The target is a transcriptional regulator of the IclR family from the Devosiaceae, and the sequence used here may be only part of the protein. The binding site lay toward its C-terminal end, where a glutamate-rich helix, a neighboring strand and a second helix form a surface of mixed charged and nonpolar side chains.

Target sequence: MATQLNNSVSKAFDILRLLGRGRQRVSAADVVRELGMNAITAHRFLKTLEAEGALVQVSKGSFRLGYMLVDLGDRALEQDRLGQLMQPLLEEITGDLKEASMATIYQIGMVVCVARAMPQRSLSVDIRVGDRLEAYCTAHGKMWLAHVSPREREKYLSSLKFEAFTNRTITARAELEEEIELSRQRGFSYNMGEREEGITAIAVPVLTSGGRMVAGLSMFGPTSRINRDTLDSAIDRLKSAACEASVLLYGKGLAE

The binder was a nanobody of 122 residues, numbered sequentially along the chain rather than by an antibody scheme.

Starting nanobody: QVQLQESGGGLVQAGGSLRLSCAASGNISDSDFMGWYRQAPGKEREFVASINGGGTALYADSVKGRFTISRDNAKNTVYLQMNSLKPEDTAVYYCAVKPNFLGSSFEPDTYWGQGTQVTVSS

This is the structural model for those sequences.
């Protein structure tokens, strides 16, 4: 049986989520307007969050996020195994291939960078931890789309409005679906200038023993430095690294 | 190298049916897509349908429910059953093979047939 959730805890988090997206401060009036609470209840939630250190009053009735959230965020990052475990592996990949490498997760149509390693060579593309990338025009995104449920893939594809970032961007749904299926069958995806002209990327999935994709793993760099031998070497290195990552993150069967 | 030979085009009345065939010679894998595009006079070539060796089939919205694609892997042959034909279906139909990315270039080379005319009269 599913556990009944505590609505008061949910409401407290709804208030916190009002802050940070073009809103640096929140008042009881804001809570009433945005969340539909009565004014007495909104005030009690704000004072409770202040008492817990999650909010700080900066002027009469006006609150910003408090330092307790910074401390909790730092602890959460220290417990985040994906980026921490992937970073040394990415440094090995970049050391071996002499090109940038990246690890990603998938969040509803967007690919999010969770770790990266940069080569000592020049690279015109600056991708940082936390950056979000469109799925349809990236090697990571095509690999993630190959492994999400058919229902999730259909939801993404049916709402997708194709924009051409370059003359190589796939802008037809049927063509994208072919590339997704090819990527699934061959175990890697590529992006040859589809998002950024002159940049080539290759991605592979990190899979559980049950076949669920839990991370994306890639190499990327200038197309002028990538030839067929470099490509084949990168595919082999990334697939080997994906197996290692699966064992490090989940062991045999642990991520089931 | 892949070479493609289409057959089955022709003239048919609206509401009628035709079956296109395309035989491929050369090295075709089960992961490759084989399929059909069409081009009406004065228009760009457009996707119609494709299928891989595992049976994953894709269709343009304009033909869904009317056209059926199938593939005989042993013969490297793809078929397009076209039912309930409309005058708007009039075009040259091109067989296409989109191989897996294992060739000598970074981009998969789409191989094209010579085309077969389909004409639907009202």

Every structure described here, and every gain, loss or lack of change in binding, was a computational estimate and not a measurement. Each design was made from, and compared with, the best one so far, called the reference. The starting nanobody was the first reference.

## Design 1: position 107

The first mutation was E to D at position 107, in CDR3, where the glutamate formed a salt bridge with the target's R168. For this variant, binding was expected to be weaker than the reference's, and the mutation was dropped.

The complex could not be modelled reliably, so the new contacts were unknown. Aspartate keeps the negative charge but is one methylene shorter, and it may have been unable to reach the arginine.

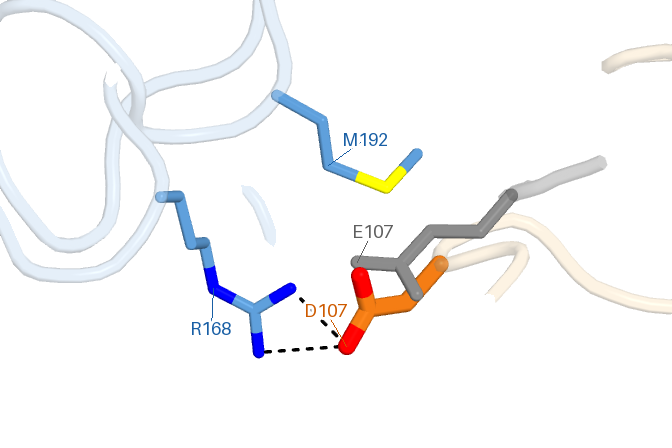
E to D at position 107 beside target residues R168 and M192, with the old side chain in gray, the new one in orange and the target's residues in blue. Throughout, dashed lines are the polar contacts of just the one model drawn; a bond that most other predictions lack is treated as absent in the text.

## Design 2: positions 58 and 109

This design combined L to F at position 58, in CDR2, with D to L at position 109, in CDR3. The leucine lay against the target's E177 and E178, while the aspartate had no consistent contact. With both mutations, the predicted association with the target improved, and this design became the reference.

The binder's F58 rested on the same glutamates, and L109 still had no regular partner. A flat ring can cover more of a glutamate's nonpolar stem, and removing an aspartate could reduce repulsion from an acidic surface. Either was plausible, but this design could not separate them.

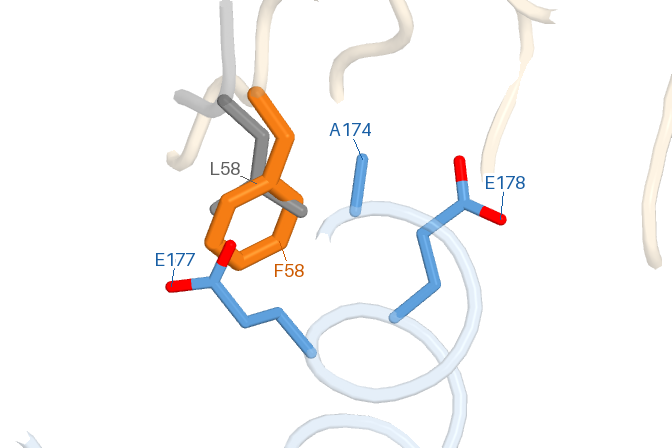
L to F at position 58, with target residues A174, E177 and E178.

## Design 3: position 33

Next came F to Y at position 33, in CDR1. The phenylalanine sat against E178, E181 and L182 on the target's acidic helix. The tyrosine variant lost a great deal of predicted affinity and was discarded.

No trustworthy binding geometry emerged. Tyrosine adds only a hydroxyl, which suggested that the ring fitted snugly, with little room for an extra atom or no suitable partner for a buried polar group.

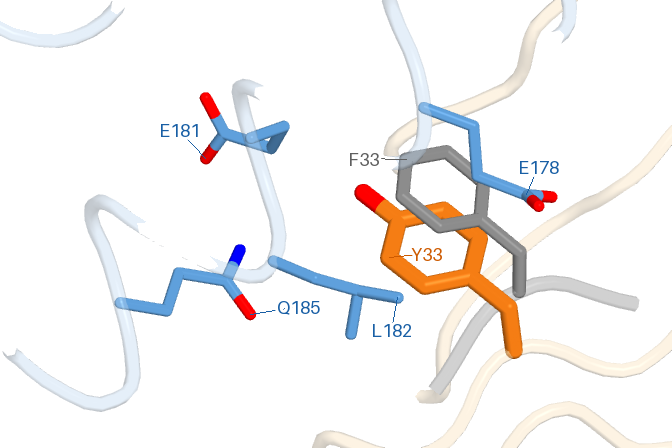
F to Y at position 33, with target residues E178, E181, L182 and Q185.

## Design 4: positions 50 and 106

Here S to Y at position 50, in CDR2, accompanied F to L at position 106, in CDR3. The serine hydrogen-bonded to the target's E178, and the phenylalanine touched its M192, I226 and L231. When both mutations were introduced, the prediction was for much looser binding, so neither was kept.

The binder could not be placed with any certainty. A bulky tyrosine might have crowded E178 and broken the hydrogen bond, or the smaller leucine might have left a hydrophobic patch poorly covered. The loss could not be assigned to either alone.

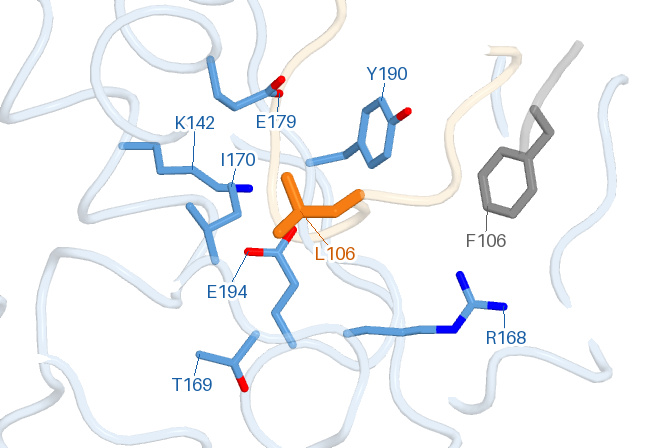
F to L at position 106, with the variant laid onto the reference pose and target residues including R168, E179, Y190 and E194.

## Design 5: position 30

The mutation was D to S at position 30, a CDR1 residue with no lasting contact with the target. In the modelling, this variant behaved as a binder roughly equivalent to the reference, which stayed in place.

The serine made no regular contact either. Removing a negative charge might seem useful against an acidic site, but this one was probably too far away to matter.

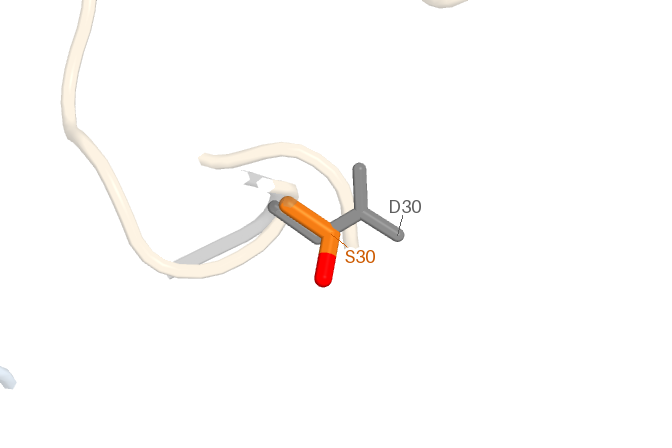
D to S at position 30, with no target residue close enough to be drawn.

## Design 6: position 58

This design made the change F to V at position 58, where the ring lay across the target's E177 and E178. According to the prediction, the variant bound far worse than the reference, and it was set aside.

There was no dependable model of the complex to inspect. Valine is hydrophobic, but it is short and branches close to the backbone, so it probably could not span the surface that the ring had covered.

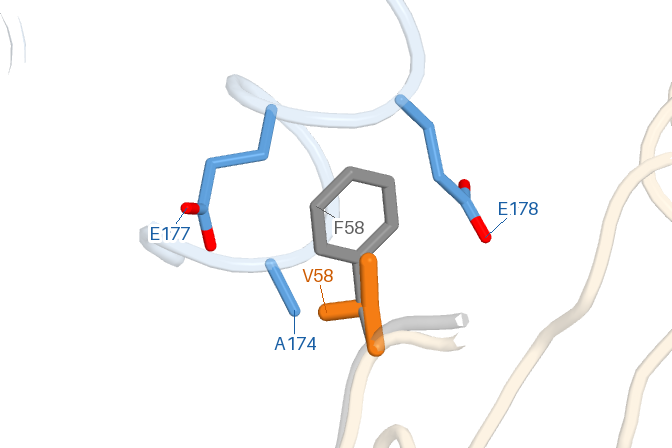
F to V at position 58, with the variant laid onto the reference pose and target residues A174, E177 and E178.

## Design 7: position 33

The next mutation, F to W at position 33, replaced the ring that contacted the target's E178, E181 and L182. Binding was expected to be much weaker than the reference's, and phenylalanine was retained.

The placement of the binder was again uncertain. Tryptophan and tyrosine are both larger than phenylalanine and both carry a polar group. Their shared result suggested a tight, nonpolar fit that aromatic character alone could not satisfy.

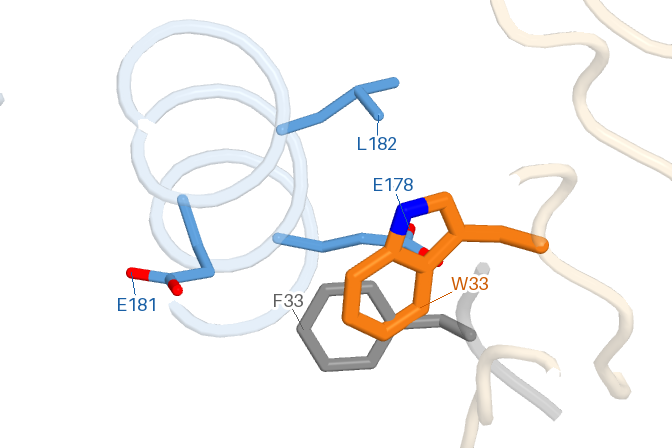
F to W at position 33, with target residues E178, E181 and L182.

## Design 8: position 108

In CDR3, the change was P to I at position 108. The proline only grazed the target's Y190 and M192. With isoleucine, the modelled association seemed to hold, and the reference was unchanged.

I108 had no consistent contact, but elsewhere the binder's Y37, K98 and L109 came to rest against the target's E175, E178 and Y190, respectively. Releasing the proline's backbone constraint may have let the interface resettle, though the added contacts brought no clear benefit.

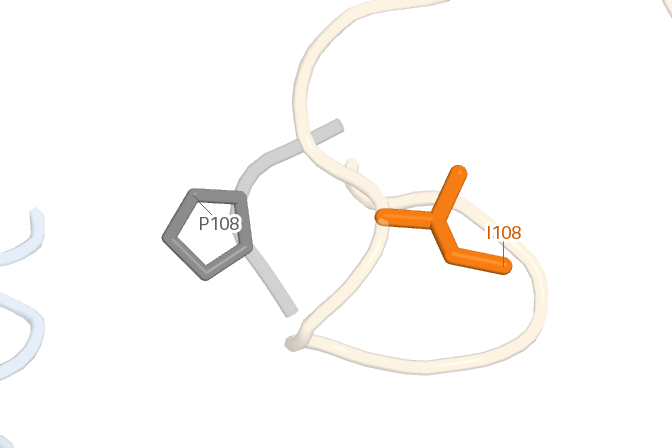
P to I at position 108, with the old binder laid onto the new pose and no target residue close enough to be drawn.

## Design 9: positions 52 and 105

This design paired N to R at position 52, in CDR2, with S to G at position 105, in CDR3. The asparagine lightly touched the target's E181 and Q185, and the serine brushed its R228. The variant lost much of its predicted affinity and was not carried forward.

No convincing complex was obtained. Arginine could in principle pair with E181, but it may have been too large for the space, while glycine may have made CDR3 too flexible. Their separate effects remained unknown.

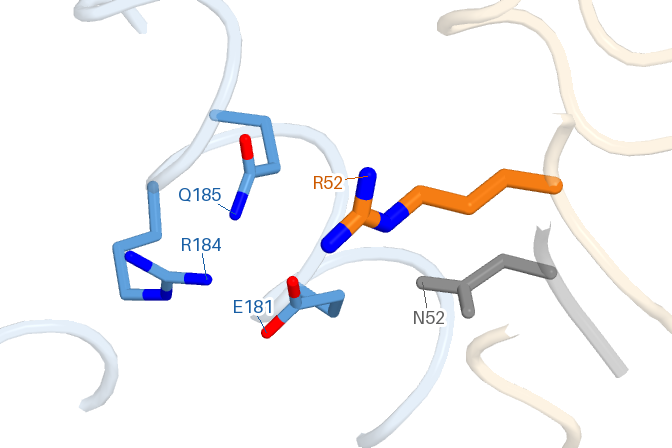
N to R at position 52, with target residues E181, R184 and Q185.

## Design 10: position 58

The mutation F to R at position 58 put a positive charge in place of the ring lying on the target's E177 and E178. Introducing it gave far looser binding in the prediction, so F58 stayed.

The modelling produced no reliable arrangement of the two proteins. Together with the valine result, this suggested that the position needed broad nonpolar coverage of the glutamate stems. An opposite charge was apparently no substitute, perhaps because exposed carboxylates are already well satisfied by water.

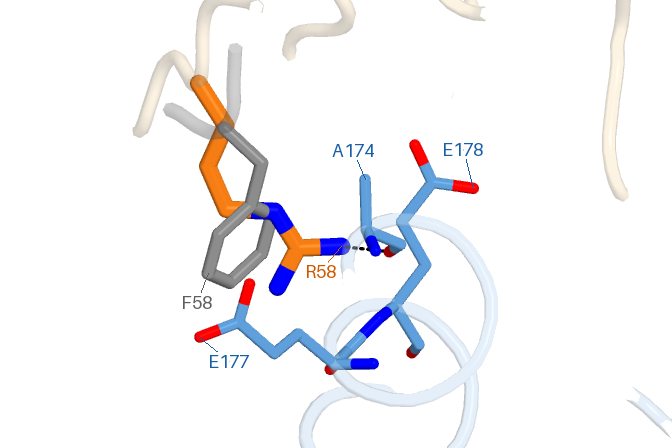
F to R at position 58, with target residues A174, E177 and E178.

## Design 11: position 101

The change was F to S at position 101, in CDR3, where the ring leaned on the target's Y190. The variant behaved, by computation, much like the reference and did not replace it.

The serine had no stable contact, while the binder's K98 gained one with the target's E178. Either the aromatic contact had contributed little, or the adjustment elsewhere made up for its loss.

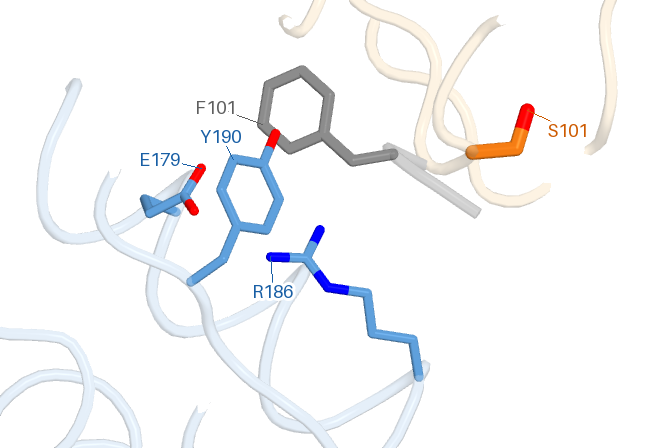
F to S at position 101, with target residues E179, R186 and Y190.

## Design 12: positions 52 and 99

Here N to H at position 52 came with P to L at position 99, in CDR3. The asparagine had slight contact with the target's E181 and Q185, and the proline with its L182. According to the prediction, this variant bound much worse than the reference, and both mutations were dropped.

Its binding mode was too uncertain to interpret. Both designs that enlarged position 52 had fared badly, hinting at limited room there, but each carried another mutation that could have been responsible.

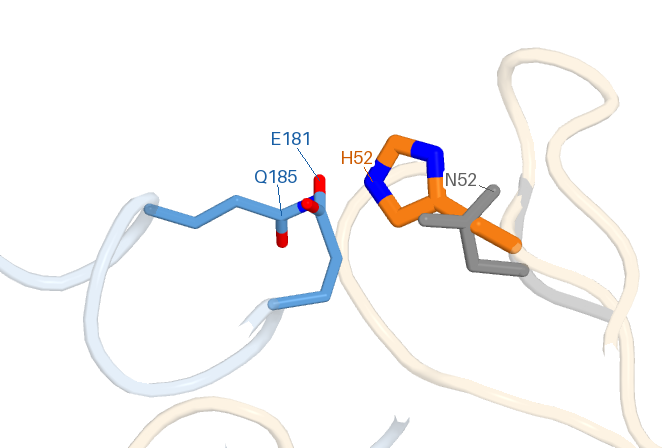
N to H at position 52, with target residues E181 and Q185.

## Design 13: position 106

The mutation was F to Y at position 106, whose ring contacted the target's M192, I226 and L231. Binding was expected to be on par with the reference's, and the tyrosine was not adopted.

Y106 still touched the target's M192 and L231, and met N227 in place of I226. Unlike position 33, this position apparently had room for a hydroxyl, perhaps because it could point toward more polar surroundings.

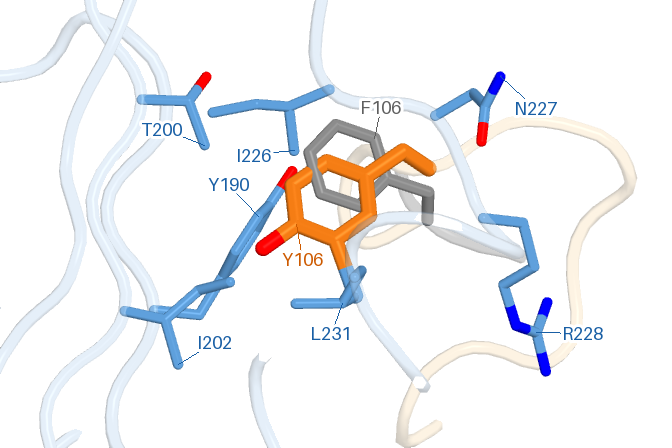
F to Y at position 106, with target residues including Y190, I226, N227, R228 and L231.

## Design 14: position 99

This design changed P to K at position 99, where the proline was only just in contact with the target's L182. With lysine, the predicted association improved greatly, and the variant became the reference.

K99 itself made only glancing contact with the target's L182 and R186. The clearer changes were elsewhere: the binder's K98 settled against the target's E178, L102 reached L231, and the backbone of S104 hydrogen-bonded to R228. Lysine may have allowed CDR3 to take a better shape while adding positive charge near an acidic surface. Losing proline was no guarantee of a gain, since the design containing leucine here had fared badly, albeit with a second mutation.

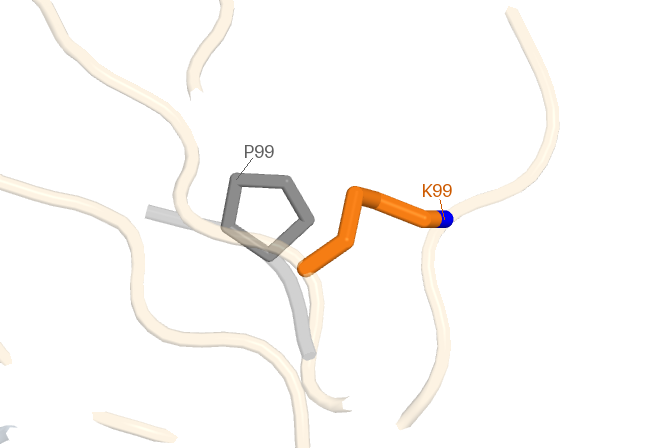
P to K at position 99, with no target residue close enough to be drawn.

## Design 15: position 100

At the adjacent CDR3 residue, the mutation was N to V at position 100. The asparagine skimmed the target's L182 and R186. The valine variant gained predicted affinity and became the reference.

V100 nestled against the target's Q185 and R186, and the backbone of the binder's K99 formed a hydrogen bond to R186. In exchange, the binder's K98 lost its close packing with E178, and L102 lost its contact with Y190 and its backbone hydrogen bond to R228. Valine probably suited the nonpolar stems of glutamine and arginine, and its branching may have steadied the loop.

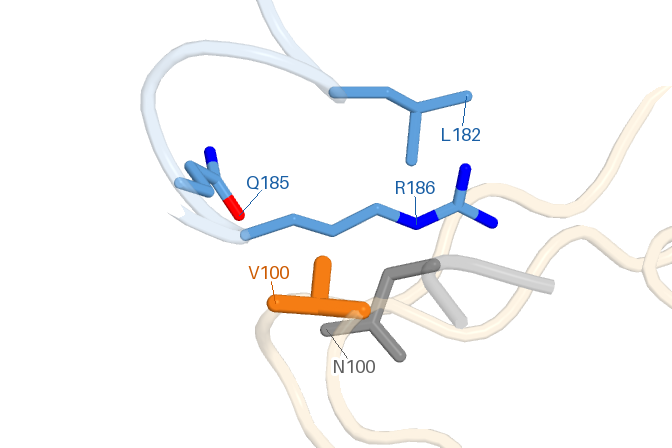
N to V at position 100, with target residues L182, Q185 and R186.

## Design 16: position 58

The mutation F to L at position 58 restored the starting residue. In the reference, the ring covered the target's A174, E177 and E178. When leucine was introduced, the prediction was for looser binding, so it was not kept.

L58 touched the glutamates but not A174, and the binder shifted. Its S31 gained a hydrogen bond and close contact with the target's Q185, and K98 packed against E178 again. However, the backbone hydrogen bonds from the binder's K99 to R186 and from S104 to R228 disappeared, as did the contact of S105 with R228. The ring therefore seemed to help position the whole binder. This single mutation supported a benefit from F58, while the contribution of L109 remained untested.

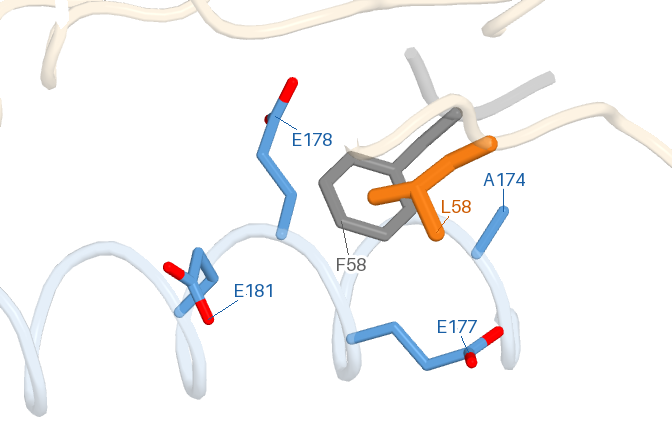
F to L at position 58, with target residues A174, E177, E178 and E181.

## What the predictions favored

The best design overall was design 15, which carried L to F at position 58, P to K at position 99, N to V at position 100 and D to L at position 109. It was predicted to bind far better than the starting nanobody, and its interface was modelled with confidence.

Final nanobody: QVQLQESGGGLVQAGGSLRLSCAASGNISDSDFMGWYRQAPGKEREFVASINGGGTAFYADSVKGRFTISRDNAKNTVYLQMNSLKPEDTAVYYCAVKKVFLGSSFEPLTYWGQGTQVTVSS

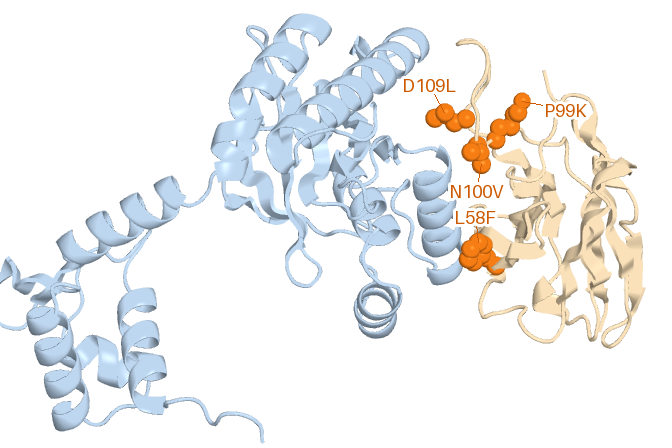
The whole final complex, with the target in pale blue, the binder in pale orange and the side chains that differ from the start as orange spheres.

Along the target's acidic helix, the predictions favored phenylalanine at binder positions 33 and 58, with F33 on E178 and E181, and F58 across A174, E177 and E178. Around these rings, the binder's S50 hydrogen-bonded to E178, K98 formed a salt bridge with it, Y37 hydrogen-bonded to E175, and F47 lay on A174 and E175. These supporting residues were never mutated on their own.

In CDR3, the predictions favored lysine at position 99 and a compact, nonpolar valine at position 100, beside the target's Q185 and R186. The rest of the loop held the target's R228 through backbone hydrogen bonds from S104 and E107, while S105 hydrogen-bonded to D229, L102 touched F188 and R228, and L109 rested on Y190. The substitutions tried singly at positions 30, 101, 106 and 108 made little difference.

The changes to avoid, on these predictions, were a larger or more polar ring at position 33, a smaller or charged side chain at position 58, and shortening E107 to aspartate. Bulkier residues at positions 50 and 52 were suspect, though tested only alongside other mutations. Overall, the models favored well-fitted nonpolar contact with the stems of the target's long polar side chains, backed by a CDR3 whose backbone could reach R186 and R228.